# Substitutions in a minibinder designed against bacterial thymidylate kinase

Target, bacterial thymidylate kinase: MQRLLLTLEGIEGSGKSTQAQRLKAFLDSRGIPSILTREPGGSPLGERIREMILTPGKEPLTPEAEVLLFLAARAQHVRRIIGPALDKGEVVICDRFTDATLAYQGGNGTISDELLRSLNRWATGAISPTRTYLIDVPVDVGLARAKRRRAQSAPDRFESEGAPFFEAVRKRYLEIARSESERFVVLRGTDPEEVVAHQIQKDVDSLLSGRTHNPSR

Starting minibinder: GESRAERHRREFERVKATGDRPRLEAKGKELFFFLMEALDAYDRDPSDENERDVLAAFDLASQAIKALA

Backbone model:
Amino acid sequence: MQRLLLTLEGIEGSGKSTQAQRLKAFLDSRGIPSILTREPGGSPLGERIREMILTPGKEPLTPEAEVLLFLAARAQHVRRIIGPALDKGEVVICDRFTDATLAYQGGNGTISDELLRSLNRWATGAISPTRTYLIDVPVDVGLARAKRRRAQSAPDRFESEGAPFFEAVRKRYLEIARSESERFVVLRGTDPEEVVAHQIQKDVDSLLSGRTHNPSR
Amino acid sequence: GESRAERHRREFERVKATGDRPRLEAKGKELFFFLMEALDAYDRDPSDENERDVLAAFDLASQAIKALA
């Protein structure tokens, strides 16, 4: 039985979390054992690290500290949650993973993309995504959606960044997707939710059909 | 005697001083896993000693990433 790690990526307001939830519901309706998890977070320690990263702080994080917190959360998450689930034959749906580090922390000259990729390998070992669904939206659309969803909540630290930051993140995601086109499926996050969900489900069905017809059980 | 954190710091400074990028990367990876061990220990037992280990390990790993950047 082959291991299936499905990741979702996109800027704030892209609809990424909604699509992850729809995919989980789809797998449940098919009786397919699966978990839905997220990064940073997923494990008890990872959720504490998530709070440290996302809460607007009195002390700004250095680029190195920020990357290190993401990696530590990821290493814990892989060891305690993702790895064991994959070993039990569960499909893992992960809301953000290694590509988020490249998109959010890369491309600015502070830490090279080559180093970030090495750091990801330290954290994940042999575990890598089977498919990545990039929910792509124009930055103005994503930011407007994120603001409406917050209602009266304060923005998290990344939501407080300006449009140029998210333009760079979006560009880096699209660059990664082009370089790894067999792993990435790029979806138009401005399409209706059910249309995007159907495209994801169709691709996941193709992956499942290849795995469920393995007679060597 | 010398704590694990003190040994790691001494070794890191020695490797950094050589300018040897492969050695620095290997040491950086070692420091990252030292941090992971410290975090595991603190999660099980949030004592003052384990907290100090987390802070020292975090500082060293951050410096290694900066040196490699």

All structures were computer models of the binder with its target, and all binding outcomes were predicted from those models rather than measured.

## Helix faces near target Leu68 and Trp122

The first candidate carried A61F in binder helix 3, where alanine had rested against target Leu68. It was a far poorer predicted binder than the template, meaning the best design so far, here the starting sequence. No reliable bound arrangement emerged, possibly because a phenyl ring could not fit in a space that had held a methyl group.

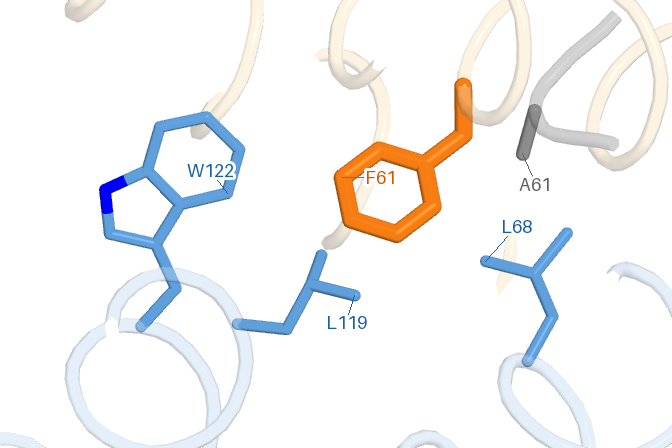
Binder substitution A61F, with the old side chain in gray, the new one in orange, and target Leu68, Leu119 and Trp122 in blue. In every panel, a dashed line is a polar contact in that particular model; the description keeps to bonds found in a majority of the models.

E25D+A69H altered binder Glu25, which hydrogen-bonded to target Ser118 from helix 2, and the terminal Ala69, which grazed target Thr110, Ile111 and Leu115. The pair was computed to be strongly unfavorable, and the binder's placement became uncertain. Aspartate may have been too short for the hydrogen bond, or histidine too bulky beside the target loop, but neither was tested alone.

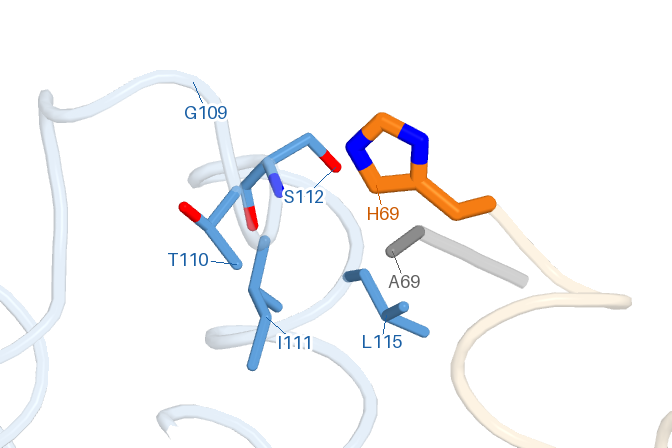
Binder substitution A69H near target Thr110, Ile111 and Leu115.

In helix 2, K29R replaced a lysine that lay against target Trp122. This candidate was a much poorer predicted binder and gave no dependable complex. Arginine retains both the positive charge and a long side chain, so the contacts did not explain a loss this large.

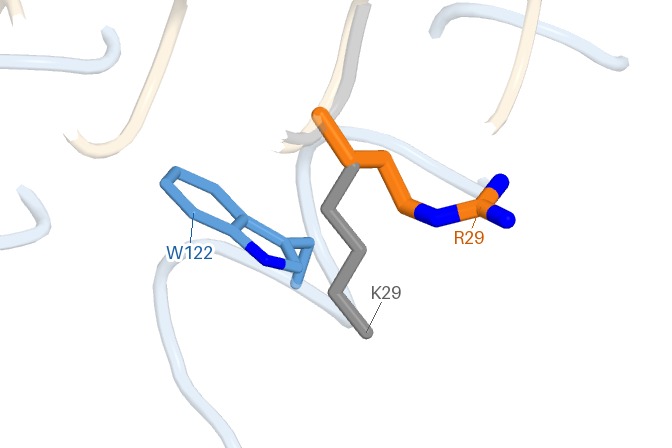
Binder substitution K29R beside target Trp122.

Binder Leu35, also in helix 2, contacted target Leu68 and was changed by L35K. The substitution was computed to be highly unfavorable, leaving no well-defined binding mode. A likely cause was the cost of moving a charged amino group out of water and onto a nonpolar surface.

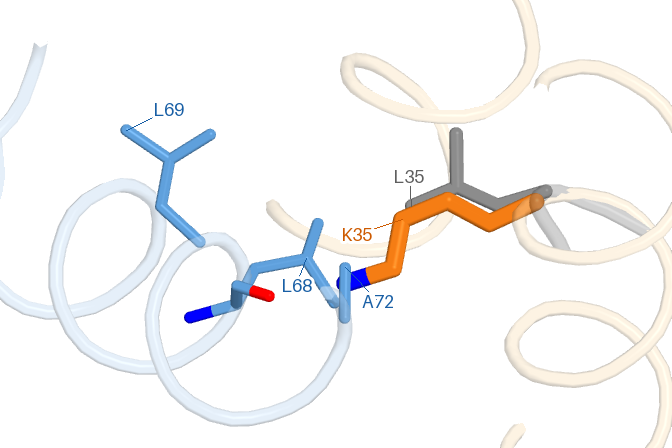
The L35K variant laid onto the template's pose, with target Leu68, Leu69 and Ala72.

## Contacts around target Arg48, Leu115 and Trp122

D43Q+L68S changed Asp43 in binder helix 2, which formed a salt bridge with target Arg48, and the binder's own Leu68 in helix 3, which leaned on target Leu115. The result was a far poorer predicted binder that could not be placed reliably. It had given up both a charge and a hydrophobic side chain, and either loss could have mattered.

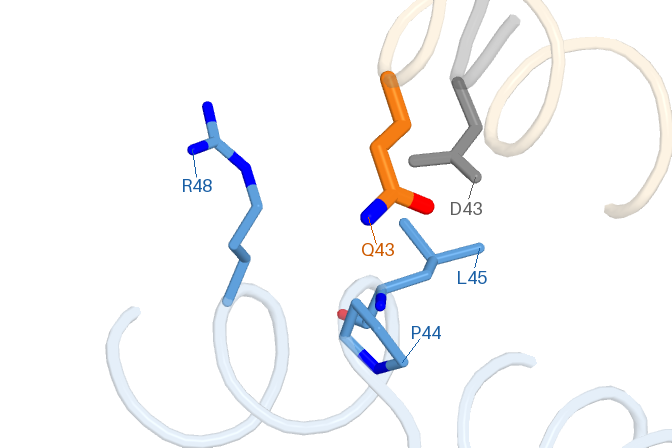
Binder substitution D43Q with target Pro44, Leu45 and Arg48.

L68E changed only the binder leucine that met target Leu115. It was computed to be very unfavorable, and no trustworthy contacts could be assigned. Both polar replacements at this position occurred in much poorer predicted binders, consistent with target Leu115 needing a nonpolar partner.

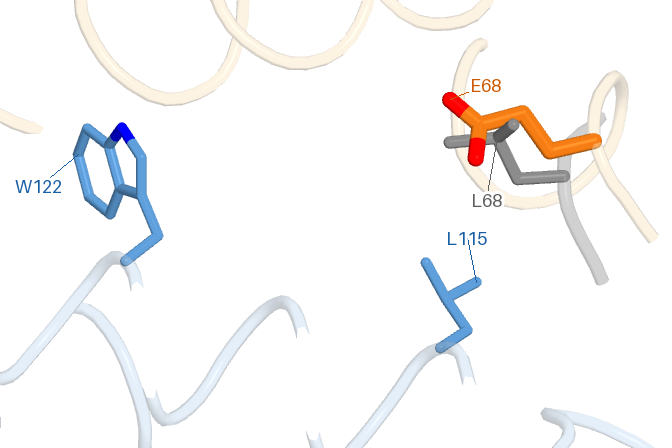
Binder substitution L68E near target Leu115 and Trp122.

With K29V, valine took the place of the binder lysine alongside target Trp122. The candidate was a far poorer predicted binder, with no settled position on the target. Short, branched valine may have been unable to lie along the indole ring as the flexible methylene chain of lysine can.

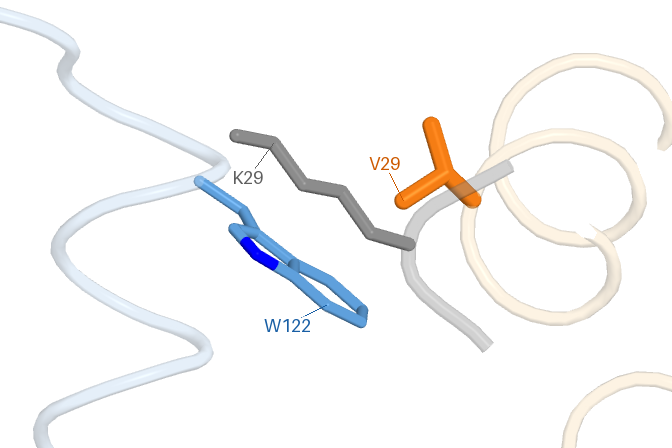
Binder substitution K29V next to target Trp122.

G28A+I65M combined a change at Gly28 in binder helix 2, which only brushed target Trp122, with one at Ile65 in helix 3, which nestled among target Glu64, Leu68 and Leu119. Together they were computed to be strongly unfavorable, and the modeled complex was unreliable. Crowding by the added methyl group and a poorer fit of unbranched methionine were both plausible, but could not be separated. The starting sequence remained the template.

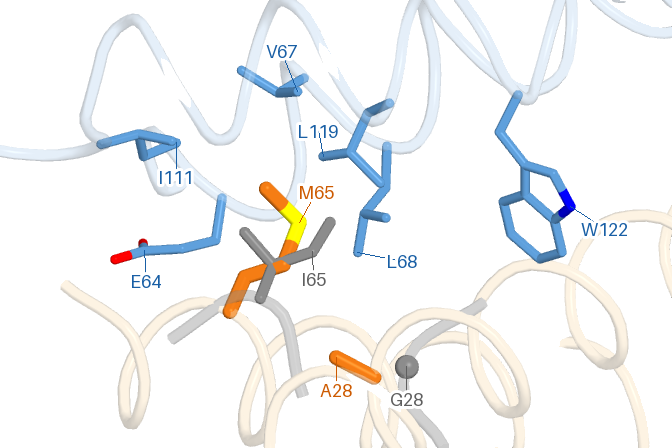
Binder substitutions G28A+I65M with target Glu64, Leu68, Leu119 and Trp122.

## Binder position 43 and the nonpolar center

D43E lengthened by one methylene the binder acid that paired with target Arg48. This candidate was a better predicted binder and became the template. In its model, Glu43 made only glancing contact with target Pro44, Leu45 and Gln76, and the salt bridge was absent. The negative charge was preserved, but the contacts did not account for the gain.

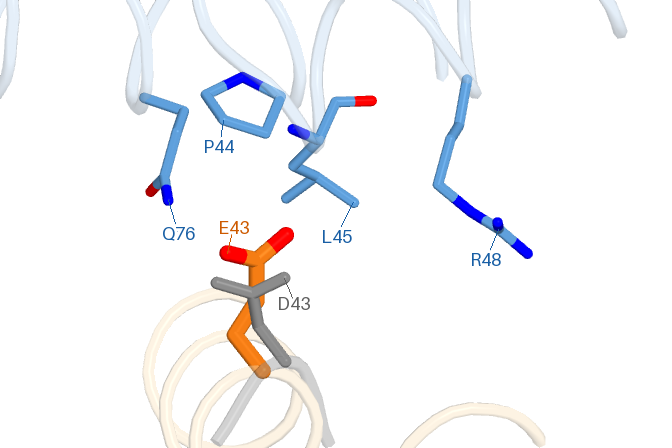
Binder substitution D43E among target Pro44, Leu45, Arg48 and Gln76.

On that template, I65N replaced the helix 3 isoleucine seated against target Glu64, Leu68 and Leu119. A much poorer predicted binder resulted, without a credible docked arrangement. Asparagine is fairly close to isoleucine in size, but its amide probably lacked hydrogen-bond partners between the two target leucines.

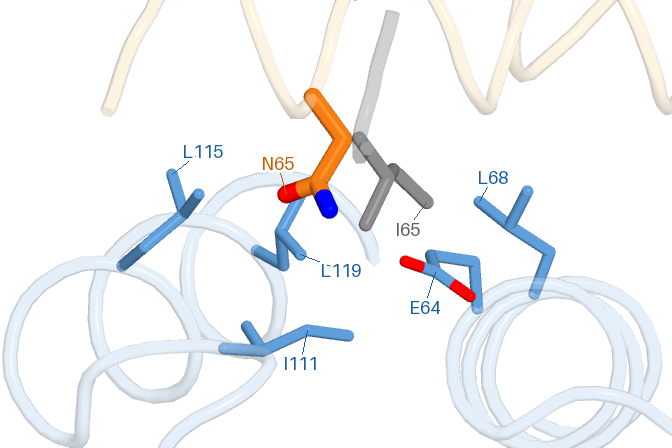
Binder substitution I65N facing target Glu64, Leu68 and Leu119.

L35F exchanged the helix 2 leucine touching target Leu68 for an aromatic residue. The substitution was computed to be favorable and was carried forward with D43E. Binder Phe35 kept the contact with target Leu68 and also reached target Ala72, while binder Asp40 gained a salt bridge with target Arg79. The larger ring probably covered more of this nonpolar patch, without the burden of charge that lysine had brought.

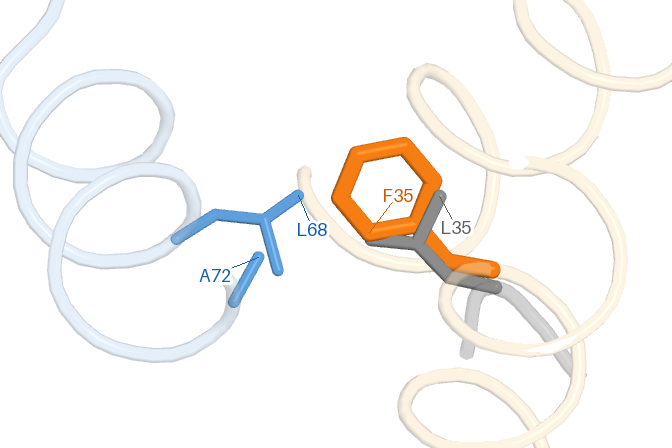
Binder substitution L35F against target Leu68 and Ala72.

F58G removed a helix 3 ring that covered target Ala65, Leu68 and Leu69. Relative to the D43E+L35F template, the candidate was a poorer predicted binder. Gly58 scarcely reached target Leu68, and binder Met36 lost its contact with target Gln76. Reduced hydrophobic burial was the likely cause, perhaps compounded by the tendency of glycine to destabilize helices.

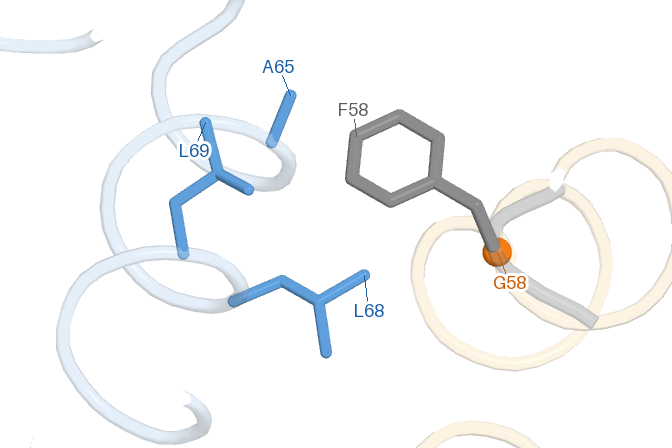
Binder substitution F58G opposite target Ala65, Leu68 and Leu69.

E43Q converted binder Glu43, which lightly touched target Leu45 in the template, to its neutral amide. The change was computed to be unfavorable, although Gln43 sat more firmly against target Leu45. Because the two side chains are nearly identical in size, the comparison suggested that a negative charge near target Arg48 mattered more than the added packing.

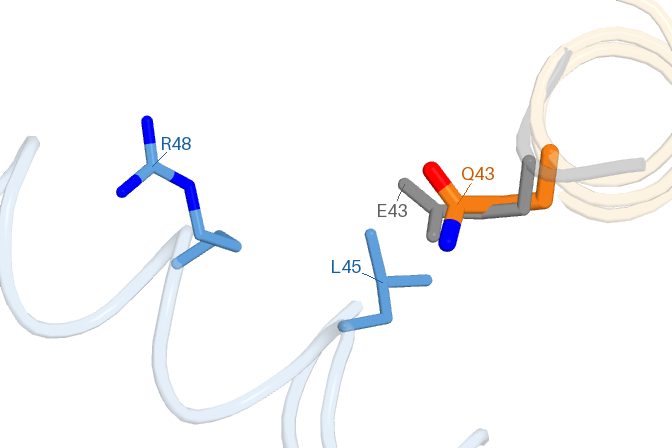
Binder substitution E43Q near target Leu45 and Arg48.

## Charged residues around the nonpolar center

K29I placed isoleucine where binder Lys29 met target Trp122. This made the design a far poorer predicted binder. Ile29 still contacted the tryptophan, but binder Met36 no longer lay against target Gln76, and the bridge from binder Asp40 to target Arg79 disappeared. Isoleucine, like valine, branches close to the backbone, and that bulk may have shifted the way helix 2 sat on the target.

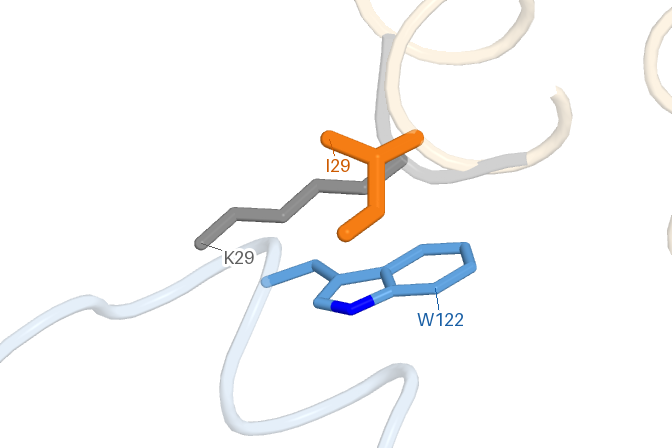
Binder substitution K29I adjacent to target Trp122.

K29R was then made on the D43E+L35F template, again replacing the lysine against target Trp122. It was computed to be roughly neutral and was not retained. Arg29 maintained the tryptophan contact, as a long, flexible side chain might be expected to do. The same substitution had been strongly unfavorable in the starting design, so its effect appeared to depend on the rest of the interface.

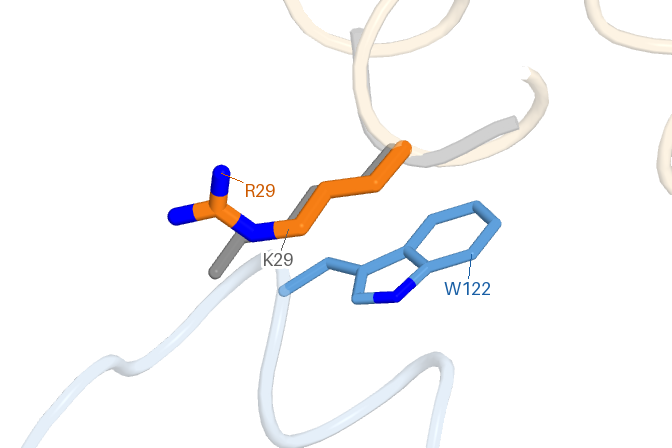
Binder substitution K29R shown with target Trp122.

In helix 3, K66N shortened and neutralized a lysine that rested on target Glu64. The candidate was a much poorer predicted binder. Asn66 still touched target Glu64, but the salt bridge between binder Asp40 and target Arg79 was lost. Lysine may have offered useful attraction to the acidic target residue, although the local contacts did not explain the more distant change.

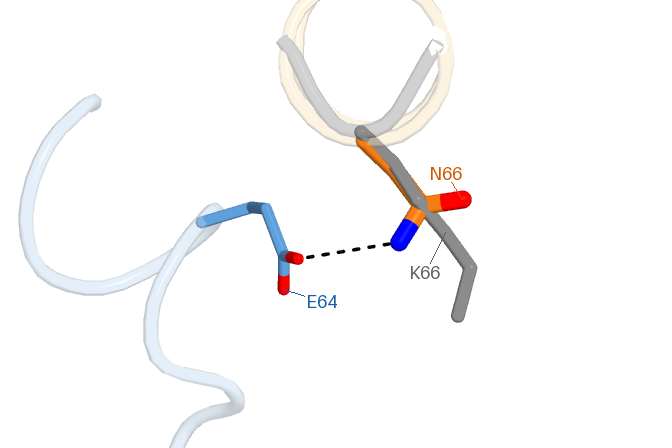
Binder substitution K66N beside target Glu64.

F33E+D40E altered two residues of binder helix 2: Phe33, which only skimmed target Trp122, and Asp40, which bridged to both target Arg79 and Arg80. The pair was computed to be favorable and was kept. Glu33 formed a salt bridge with target Arg79, while Glu40 paired with target Arg80 alone. Giving each arginine its own carboxylate may have helped, at the cost of a ring that made little contact, but neither substitution could be credited separately.

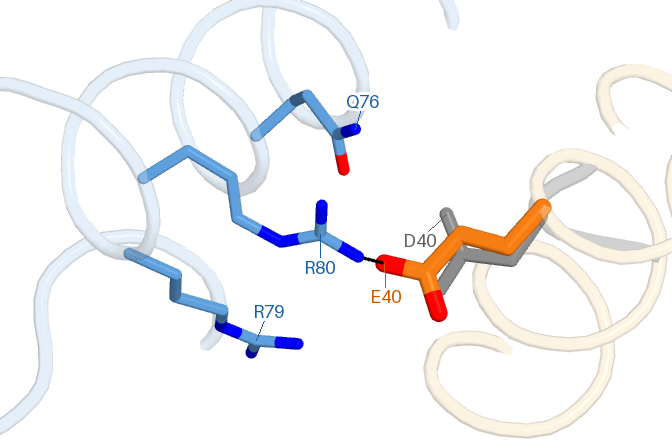
Binder substitution D40E with target Gln76, Arg79 and Arg80.

## The interface as a whole

The best design carried F33E+L35F+D40E+D43E. It was a far better predicted binder than the starting sequence, and its interface was modeled with confidence.

Final minibinder: GESRAERHRREFERVKATGDRPRLEAKGKELFEFFMEALEAYERDPSDENERDVLAAFDLASQAIKALA

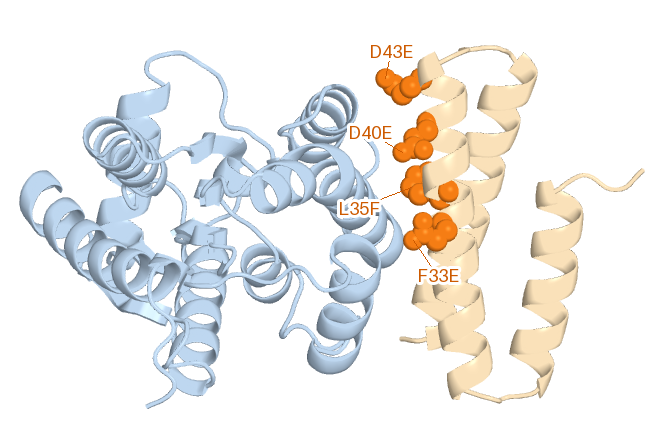
The final complex, with the target in pale blue, the binder in pale orange, and side chains that differ from the start as orange spheres.

The predictions favored a closely fitted nonpolar center around target Leu68. From binder helix 2, Phe32 spanned target Leu68, Leu71, Ala72, Ala75 and Trp122, while Met36 met target Ala72, Ala75 and Gln76, and Leu39 met target Leu45. These three were never varied, so only their modeled contacts supported their importance. At binder position 35, phenylalanine was preferred to leucine. In helix 3, the favored residues were an aromatic Phe58, a small Ala61, and aliphatic Ile65 and Leu68, the last two reaching target Leu119 and Leu115, respectively.

Around that center, the predictions favored complementary charge. Binder glutamates at positions 33, 40 and 43 formed salt bridges in the final model with target Arg79, Arg80 and Arg48, respectively. Lysine suited binder position 66 beside target Glu64 and position 29 along target Trp122, where arginine was tolerated only in an improved template. The changes to avoid, according to these predictions, were polar or charged residues at binder positions 35, 65 and 68, a bulky ring at 61, glycine at 58, branching near the backbone at 29, and loss of charge at 43 or 66.